# Minibinder design against a Paenibacillus larvae glycosyltransferase

The target is a glycosyltransferase family 2 protein from Paenibacillus larvae.

Target sequence: MEHPLVSVVIPAYNRPHTLKIAIDSVLEQTYPNIEIIICDDSSNNEVQQMLEAAYLQSYPQIKYHKNEKNLFLENWHKCFGLASGEYINYLMDDDVFHKEKISKMLYFLTK

Starting binder, a 65-residue minibinder: MKIFMSEKIFEDLLAIVKDENADPFDRKVAAEILMVYAFMRSVENGDPESAEMYQELYQIWKEIQ

Backbone model:
């Protein structure tokens, strides 16, 4: 497969502003075949509202799941379990990827 | 779902991480790949060796420019 699917899982908790920056860094990757899986453990709807307004209608590669209750550490397990890519990475909701991160990762993993 | 890492790929990545003369971006990405691997193993299996590997890699990763 020329560009196998890479899953980037992002557990989210009450940080819609930094989450937006994190998501944008994944959307800006030079690697083309990425799904983004957001597992929202937030205590309110601010993350959900931001995603619905800015991402979910325009970016079908972004898959959103809001927990009905706070899962804490189990949110990581849930997020990994939703990934369908051949390769998995994670990104904290207050962190960013360098634009060539995923391309470099695939270069190392497939040489 | 789960991505396996061959012993060869693991050793090659680790060699890059430990090479202080390698490109810092390459070192960071190699460290981050190994950190994802260690983190997922610690979440899936609960084994202390994976958690320990994650922490060691994190300390190296922090020092890379």
């Amino acid at each position: 497969m020329e560009h196998p699917l890479v899953s980037v899982v992002i557990p989210a908790y009450n940080r819609p502003h930094t989450l937006k920056i994190a998501i944008d860094s994944v959307l800006e990757q030079t690697y083309p075949n990425i799904e983004i899986i957001i597992c929202d453990d937030s205590s309110n709807n601010e993350v959900q509202q931001m995603l619905e307004a800015a991402y979910l209608q325009s970016y079908p590669q972004i898959k959103y799941h809001k927990n009905e209750k706070n899962l804490f550490l189990e949110n990581w397990h849930k997020c990994f379990g939703l990934a369908s890519g051949e390769y998995i990475n994670y990104l904290m909701d207050d962190d960013v990827f360098h634009k060539e991160k995923i391309s470099k990762m695939l270069y190392f993993l497939t040489k | 779902m789960k991505i396996f890492m061959s012993e060869k790929i693991f050793e090659d990545l680790l060699a890059i991480v430990k090479d202080e003369n390698a490109d810092p971006f390459d070192r960071k990405v190699a460290a981050e790949i190994l950190m994802v691997y260690a983190f997922m193993r610690s979440v899936e299996n609960g084994d202390p060796e994976s958690a320990e590997m994650y922490q060691e890699l994190y300390q190296i990763w922090k020092e890379i420019q």

All structures and binding outcomes here are computed predictions, not measurements.

## 1. Phe25His and Phe39Arg

The predicted effect of Phe25His and Phe39Arg is a large drop in target engagement relative to the template, meaning the best design so far, here the starting binder.

Both positions lie on binder helix 2. In the template, Phe25 rests against target His98, Glu100 and Lys104, while Phe39 meets the target's aromatic Trp76, Phe80 and Tyr90. The mutant has no reliable bound structure. Putting a charge among those rings is plausibly costly, but the more polar histidine may also contribute.

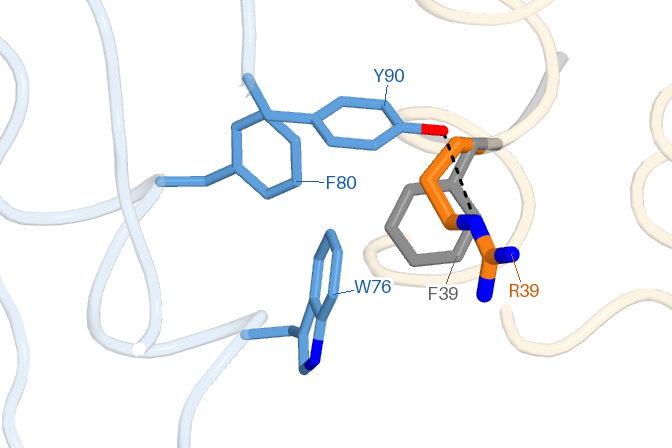
Phe39Arg beside target Trp76, Phe80 and Tyr90, with the old side chain gray, the new one orange and target residues blue. Only one of the repeated predictions is pictured each time, with dashes for its possible hydrogen bonds; some don't hold up in repeat predictions, and the text doesn't count them.

## 2. Phe25Pro and Glu32Lys

Once Phe25Pro and Glu32Lys are introduced, the modelled interaction weakens sharply, and the starting binder remains the template.

Binder Glu32, on helix 2, forms a salt bridge with target Lys101, and a lysine here would bring like charges together. Proline removes the ring at position 25 and restricts the backbone. Either could explain why the mutant cannot be placed on the target with confidence.

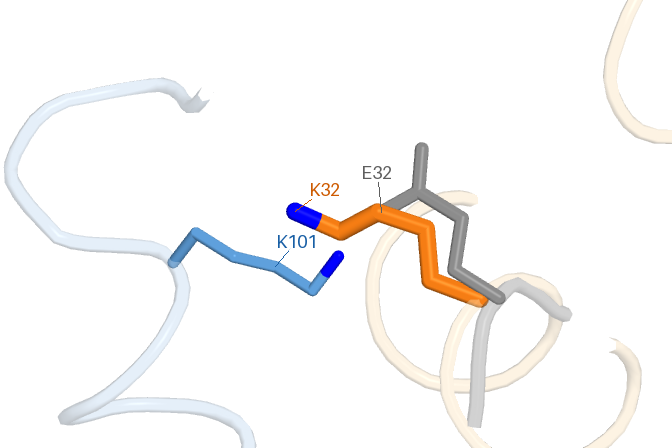
Glu32Lys near target Lys101, with the mutant laid onto the earlier design's pose.

## 3. Asp26Phe and Val43Ala

The mutant assessed here carries Asp26Phe and Val43Ala, and its predicted binding is far weaker than the template's. Neither mutation is kept.

Near the start of helix 2, binder Asp26 makes a salt bridge with target Lys104 and touches Phe108. Near the other end, binder Val43 sits against target His77 and Phe80. No dependable complex emerges for the mutant. Phenylalanine cannot form the salt bridge and alanine offers less surface, so the helix may lose its hold at both ends.

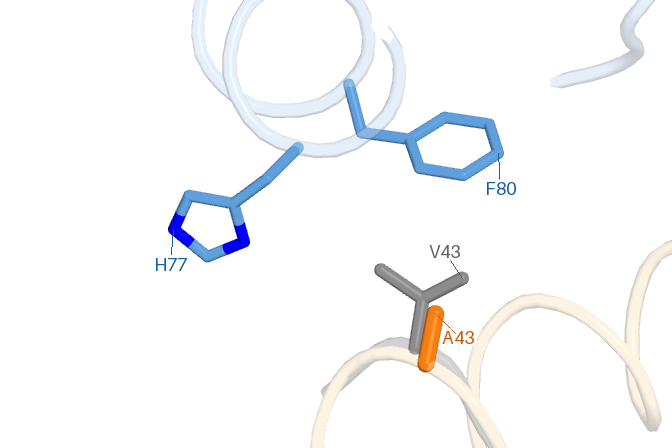
Val43Ala near target His77 and Phe80, with the mutant overlaid on the earlier design's pose.

## 4. Val43Ile and Glu44Met

With Val43Ile and Glu44Met, the computed complex appears more stable than the template's, and this mutant becomes the template.

Binder Glu44 only grazed target His77, whereas Met44 lies against both His77 and Phe80. Ile43 keeps valine's contact with His77 and adds a backbone hydrogen bond to it, though it no longer meets Phe80. Elsewhere, binder Met1 reaches target Phe80 and binder Ile33 parts from target Leu109. More nonpolar surface beside the target's rings is a likely reason for the gain, which belongs to the pair of mutations.

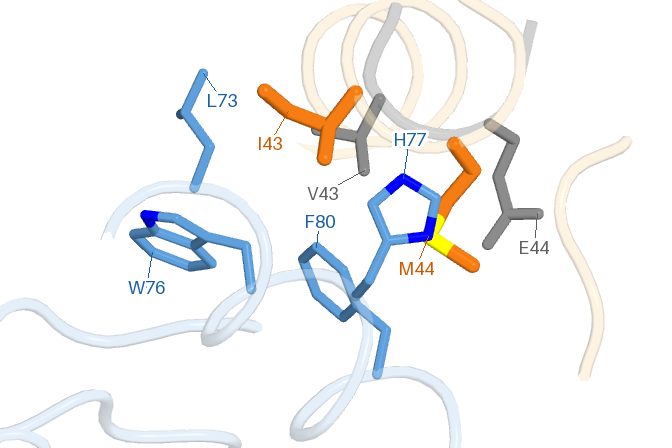
Val43Ile and Glu44Met with target Leu73, Trp76, His77 and Phe80.

## 5. Ile33Phe and Val36Ser

Ile33Phe and Val36Ser are predicted to reduce target engagement greatly, so the template stands.

These residues sit in the middle of helix 2, where Ile33 contacts target Met105 and Phe108, and Val36 contacts target Asn89 and Tyr90. The mutant's position on the target is uncertain. The large ring may crowd its site, or the small, polar serine may leave a gap where valine fitted.

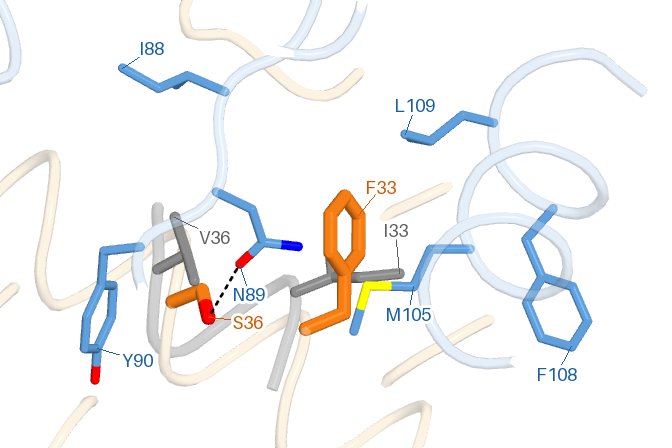
Ile33Phe and Val36Ser with target Ile88, Asn89, Tyr90, Met105, Phe108 and Leu109.

## 6. Glu32Asn and Ile33Thr

After Glu32Asn and Ile33Thr are introduced, the predicted interaction is about as strong as before. The template is retained.

Binder Asn32 replaces the salt bridge to target Lys101 with a hydrogen bond. Thr33 stays on target Met105 and trades Phe108 for Leu109, while binder Ala30 picks up Phe108. Binder Ile43 gains target Trp76 and Phe80 but loses its hydrogen bond, and binder Met1 leaves target Phe80 and Ile88. The salt bridge seems dispensable in this pairing, although a cost from one mutation could hide a benefit from the other.

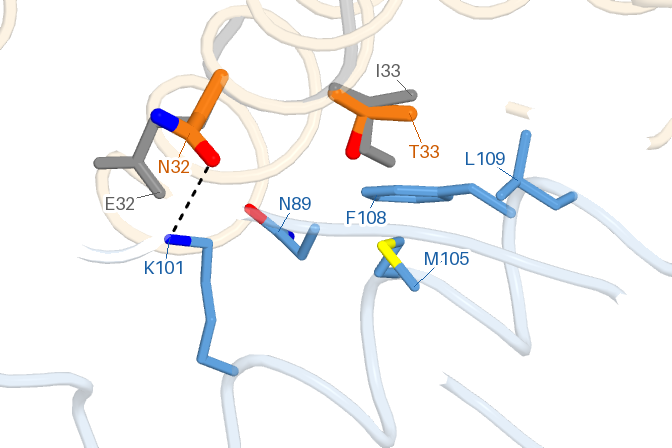
Ile33Thr and Glu32Asn with target Asn89, Lys101, Met105, Phe108 and Leu109.

## 7. Ile3Phe and Met40Tyr

For the Ile3Phe and Met40Tyr mutant, predicted binding is stronger than the template's, and both mutations are carried forward.

Ile3, in the binder's N-terminal loop, has no persistent target contact in the template. Phe3 reaches target Tyr87, Ile88 and Met105. On helix 2, Tyr40 covers the same target residues as methionine did, Phe80 and Ile88. Binder Ile33 regains target Leu109, and binder Ile43 exchanges its hydrogen bond for contact with target Trp76 and Phe80, while binder Met1 leaves Phe80. The new rings probably cover this largely nonpolar surface more fully, but their shares cannot be separated here.

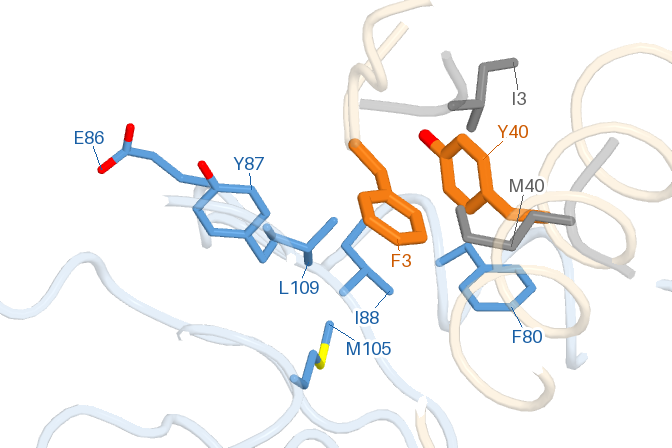
Met40Tyr and Ile3Phe with target Phe80, Glu86, Tyr87, Ile88, Met105 and Leu109.

## 8. Phe25Trp and Met44Arg

Carrying Phe25Trp and Met44Arg, the modelled complex appears less stable than the template's. Both mutations are dropped.

Binder Trp25 keeps target His98 and Lys104 but touches Lys101 in place of Glu100, and binder Val29 loses target Met105. Arg44 only brushes target His77, Phe80 and Gly81, where methionine made firm contact with the rings. Like the original glutamate, this charged side chain makes little use of the site. That may explain the decline, as may the extra bulk at position 25.

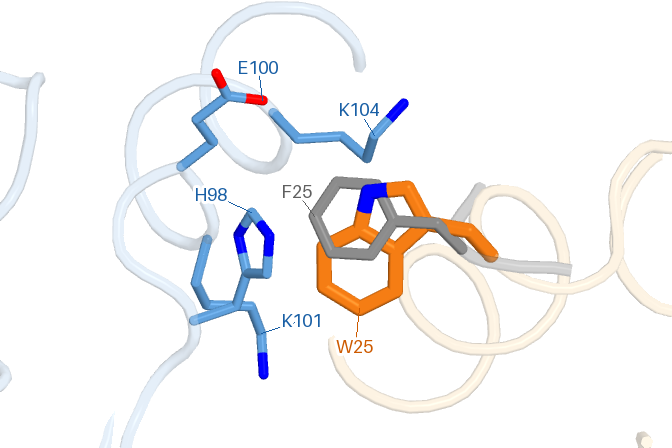
Phe25Trp with target His98, Glu100, Lys101 and Lys104.

## 9. Asp26Arg and Tyr40Gln

The computed effect of Asp26Arg and Tyr40Gln is a steep fall in target engagement, and the template is unchanged.

Arginine puts a positive charge where binder Asp26 paired with target Lys104. Glutamine puts a polar amide where binder Tyr40 covered target Phe80 and Ile88. The mutant yields no trustworthy bound structure, so charge repulsion and poorer nonpolar contact both remain possible causes.

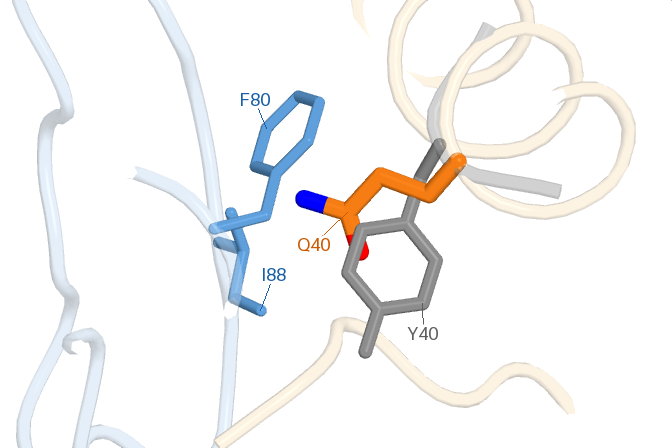
Tyr40Gln near target Phe80 and Ile88, with the mutant superimposed on the earlier design's pose.

## 10. Val29Leu and Met44Trp

Once Val29Leu and Met44Trp are in place, the predicted interaction weakens greatly. Neither is carried forward.

Val29, on helix 2, nestles among target Lys101, Lys104, Met105 and Phe108. Leucine loses Met105, while nearby binder Phe25 leaves target His98 and Glu100, and binder Asp26 no longer packs against Lys104. Trp44 keeps target Phe80 but exchanges His77 for Gly81. Both replacements are hydrophobic and larger, which suggests a problem of fit: either could shift the helix enough to loosen its first turns from the target.

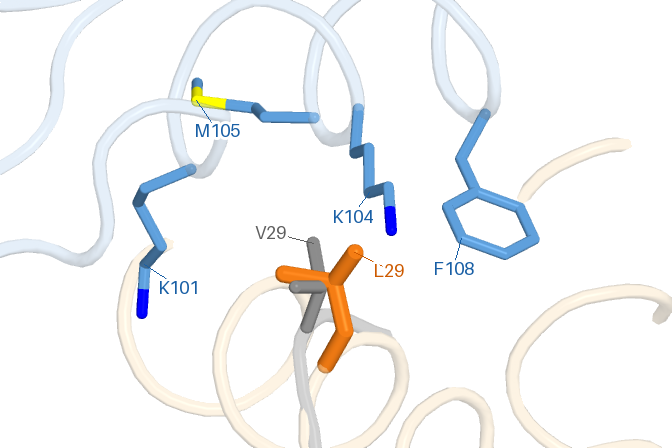
Val29Leu among target Lys101, Lys104, Met105 and Phe108.

## 11. Leu13Ile and Glu32Thr

This mutant combines Leu13Ile and Glu32Thr, and its predicted binding is on par with that of the template, which stays.

On helix 1, binder Ile13 keeps leucine's contact with target Phe108 and adds Leu109. Thr32 gives up the salt bridge and scarcely reaches target Lys101. Binder Phe3 also gains target Leu109, and binder Ala30 gains Phe108. A neutral residue is again tolerated at position 32, either because the salt bridge contributes little or because the added packing compensates.

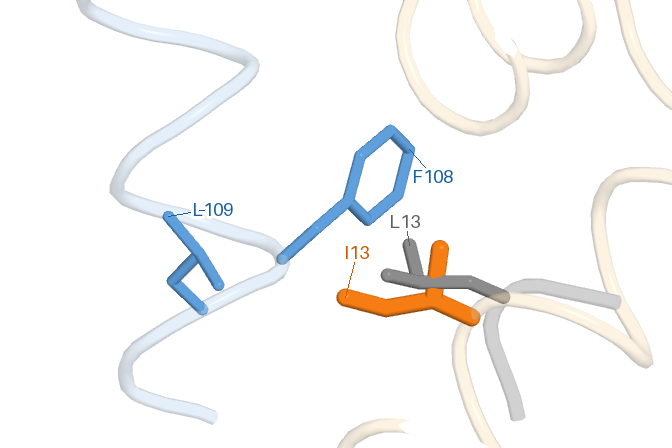
Leu13Ile beside target Phe108 and Leu109.

## 12. Ile33Thr

With Ile33Thr alone, the predicted complex appears more stable than the template's, and the mutant takes over as template.

Threonine keeps isoleucine's contacts with target Met105 and Leu109 and releases Phe108. Binder Phe3 now extends over target Ala83, Gly85 and Glu86, while binder Tyr40 loses target Ile88. The local contacts do not explain the gain, but a smaller side chain that is still β-branched may let the binder settle more comfortably. The neutral result in mutant 6 came with Glu32Asn and an earlier template, and either difference could matter.

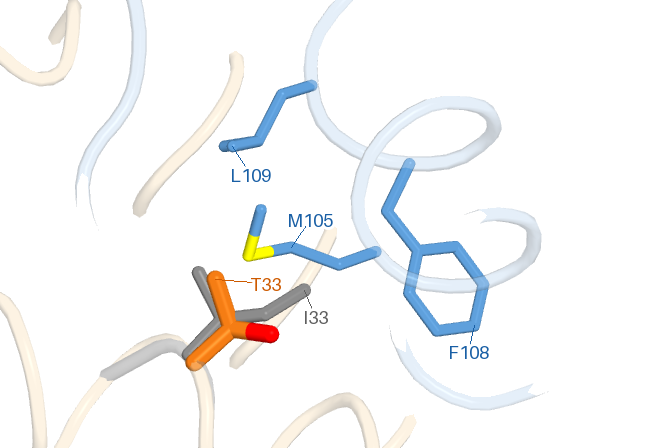
Ile33Thr beside target Met105, Phe108 and Leu109.

## 13. Lys28Leu and Phe39Leu

Lys28Leu and Phe39Leu are predicted to reduce target engagement relative to the template, and are not kept.

Position 28, on helix 2, makes no lasting target contact as either residue. Binder Leu39 still touches target Trp76, Phe80 and Tyr90. Binder Tyr40 regains target Ile88 and binder Tyr54 hydrogen-bonds to Tyr90, but binder Phe3 withdraws from target Ala83, Gly85 and Glu86. Position 39 is the likelier cause, since it lies in the interface.

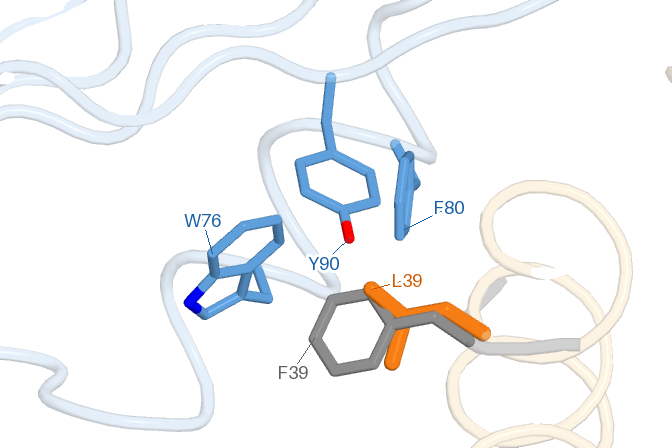
Phe39Leu with target Trp76, Phe80 and Tyr90.

## 14. Phe39Leu

When Phe39Leu is introduced by itself, the modelled interaction weakens, so the template keeps Phe39.

The contacts shift much as in mutant 13, with an added backbone hydrogen bond between binder Phe3 and target Glu86. Leucine alone is thus enough to cause a predicted loss, even though it touches the same target residues as phenylalanine. A broad, flat ring probably fits against target Trp76, Phe80 and Tyr90 better than a branched aliphatic chain does.

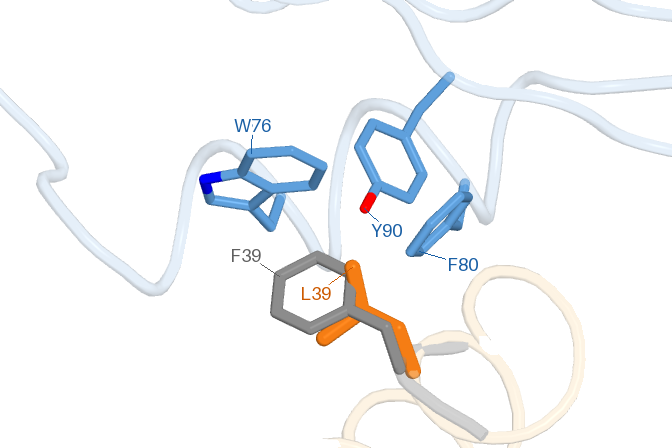
The single mutation Phe39Leu beside target Trp76, Phe80 and Tyr90.

## 15. Ile9Lys and Phe39Leu

In the mutant with Ile9Lys and Phe39Leu, predicted binding is weaker than in the template, which is retained.

On helix 1, binder Lys9 preserves isoleucine's contact with target Leu109 and adds hydrogen bonds to the backbone of target Phe108 and Lys111. Leu39 brings its familiar rearrangement, including Phe3's retreat from the target loop. The new hydrogen bonds do not rescue the mutant, but since Phe39Leu is unfavorable alone, the lysine is not shown to be harmful.

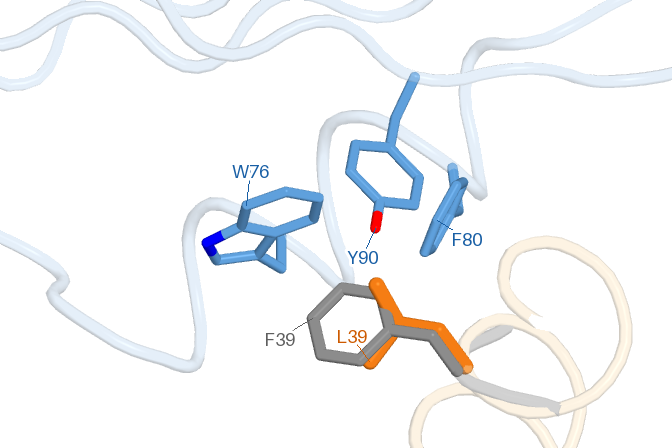
Phe39Leu, from the mutant that also carries Ile9Lys, with target Trp76, Phe80 and Tyr90.

## 16. Asp26Ile and Tyr40Trp

Bearing Asp26Ile and Tyr40Trp, the computed complex appears far less stable than the template's. Neither mutation is adopted.

Binder Ile26 still lies against target Lys104 and Phe108, but the salt bridge is gone. Trp40 keeps target Phe80 and adds Ile88, while binder Phe3 leaves target Ala83, Gly85 and Glu86 and gains Leu109. Every replacement of Asp26 has come with a large predicted loss, which points to its charge. Each had a partner mutation, however, and here the bulky tryptophan may share the blame.

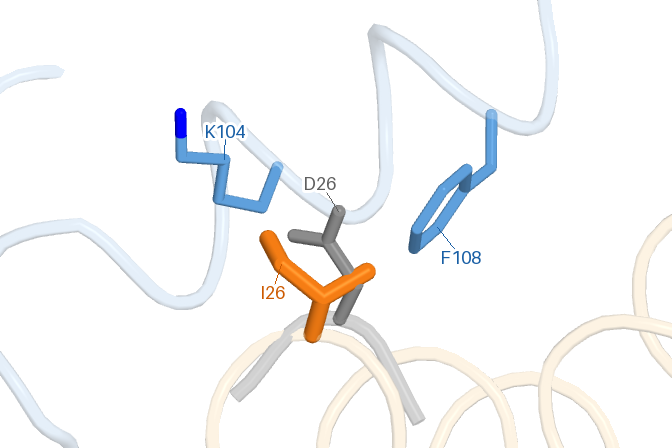
Asp26Ile beside target Lys104 and Phe108.

## 17. Phe3Leu

The predicted effect of Phe3Leu is reduced target engagement, and Phe3 stays in the template.

Binder Phe3 spans target Ala83, Gly85, Glu86, Tyr87 and Ile88, whereas leucine reaches only Ile88. Binder Tyr37 also loses target Ile88 and Leu109, though binder Tyr40 regains Ile88. This single mutation shows that position 3 matters in the model. With the sparse contact of the earlier isoleucine, it suggests that the ring's breadth is needed to cover this loop and strand.

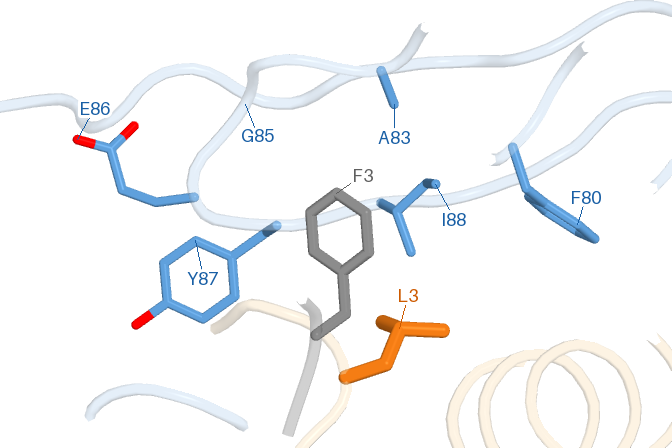
Phe3Leu with target Phe80, Ala83, Gly85, Glu86, Tyr87 and Ile88.

## 18. Arg41Lys and Tyr54Phe

With Arg41Lys and Tyr54Phe introduced, the predicted interaction is essentially unaltered, and the template stands.

Position 41, on helix 2, keeps its positive charge and has no consistent target contact either way. On helix 3, binder Tyr54 and Phe54 both merely skim target Tyr90. The tyrosine hydrogen-bonds to Tyr90 in some designs, but its hydroxyl seems to add little in this template.

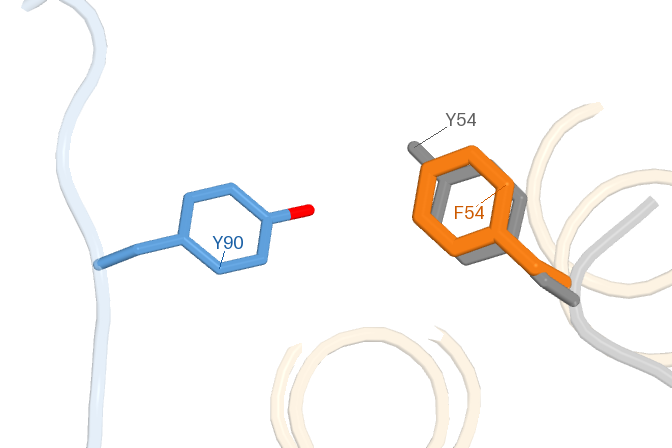
Tyr54Phe beside target Tyr90.

## 19. Asp12Glu

For the Asp12Glu mutant, predicted binding is comparable to the template's, and the mutation is not kept.

Binder Asp12, on helix 1, has no regular contact with the target. The longer glutamate just reaches target Lys111, probably too loosely for the opposite charges to help.

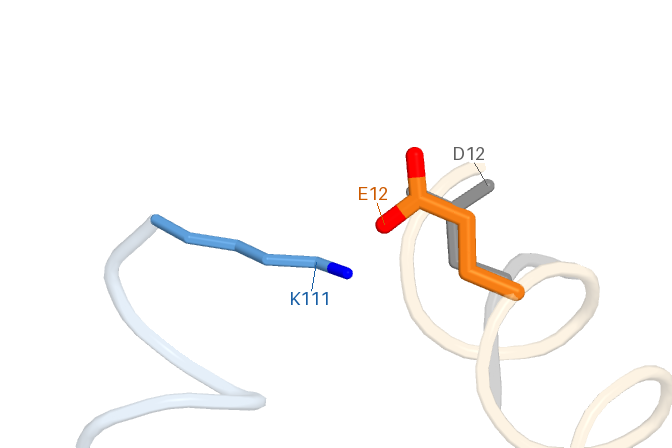
Asp12Glu near target Lys111.

## What the target wants from a binder

The best design is mutant 12, which carries Ile3Phe, Ile33Thr, Met40Tyr, Val43Ile and Glu44Met. It has a confidently modelled interface and is predicted to bind far better than the starting binder.

Final sequence: MKFFMSEKIFEDLLAIVKDENADPFDRKVAAETLMVYAFYRSIMNGDPESAEMYQELYQIWKEIQ

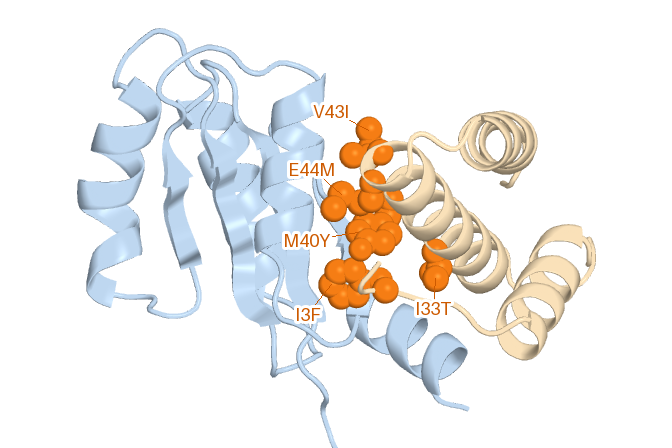
The whole final complex, with the target pale blue, the binder pale orange and side chains that differ from the start as orange spheres.

The predictions favor a largely nonpolar face on helix 2. Toward its far end, binder Phe39, Tyr40, Ile43 and Met44 cover the target patch formed by Leu73, Trp76, His77, Phe80 and Tyr90. Single mutations support phenylalanine over leucine at position 39 and at position 3, which covers the target's loop and strand from Ala83 to Ile88. The choices at 40, 43 and 44 rest on paired mutations.

In the middle of the helix, the predictions favor compact, β-branched side chains: Val29 and Thr33 against target Met105, and Val36 against target Ile88, Asn89 and Tyr90. Of these, only threonine's advantage over isoleucine is isolated. Helix 1 adds Ile9, Leu13 and Ile16 over target Phe108 and Leu109.

Near the target's lysines, the favored designs keep Phe25 and an aspartate at 26 paired with target Lys104. Glu32's salt bridge to target Lys101 looks more negotiable, and conservative changes at binder positions 12, 41 and 54 make little predicted difference.

The predictions argue against positive charge at binder positions 26 and 32, charged or polar replacements at 39, 40 and 44, extra bulk at 29 and 33, tryptophan at 25, 40 and 44, and trimming Val36 or position 43. These warnings all come from double mutants, so they mark risks whose individual costs are unknown.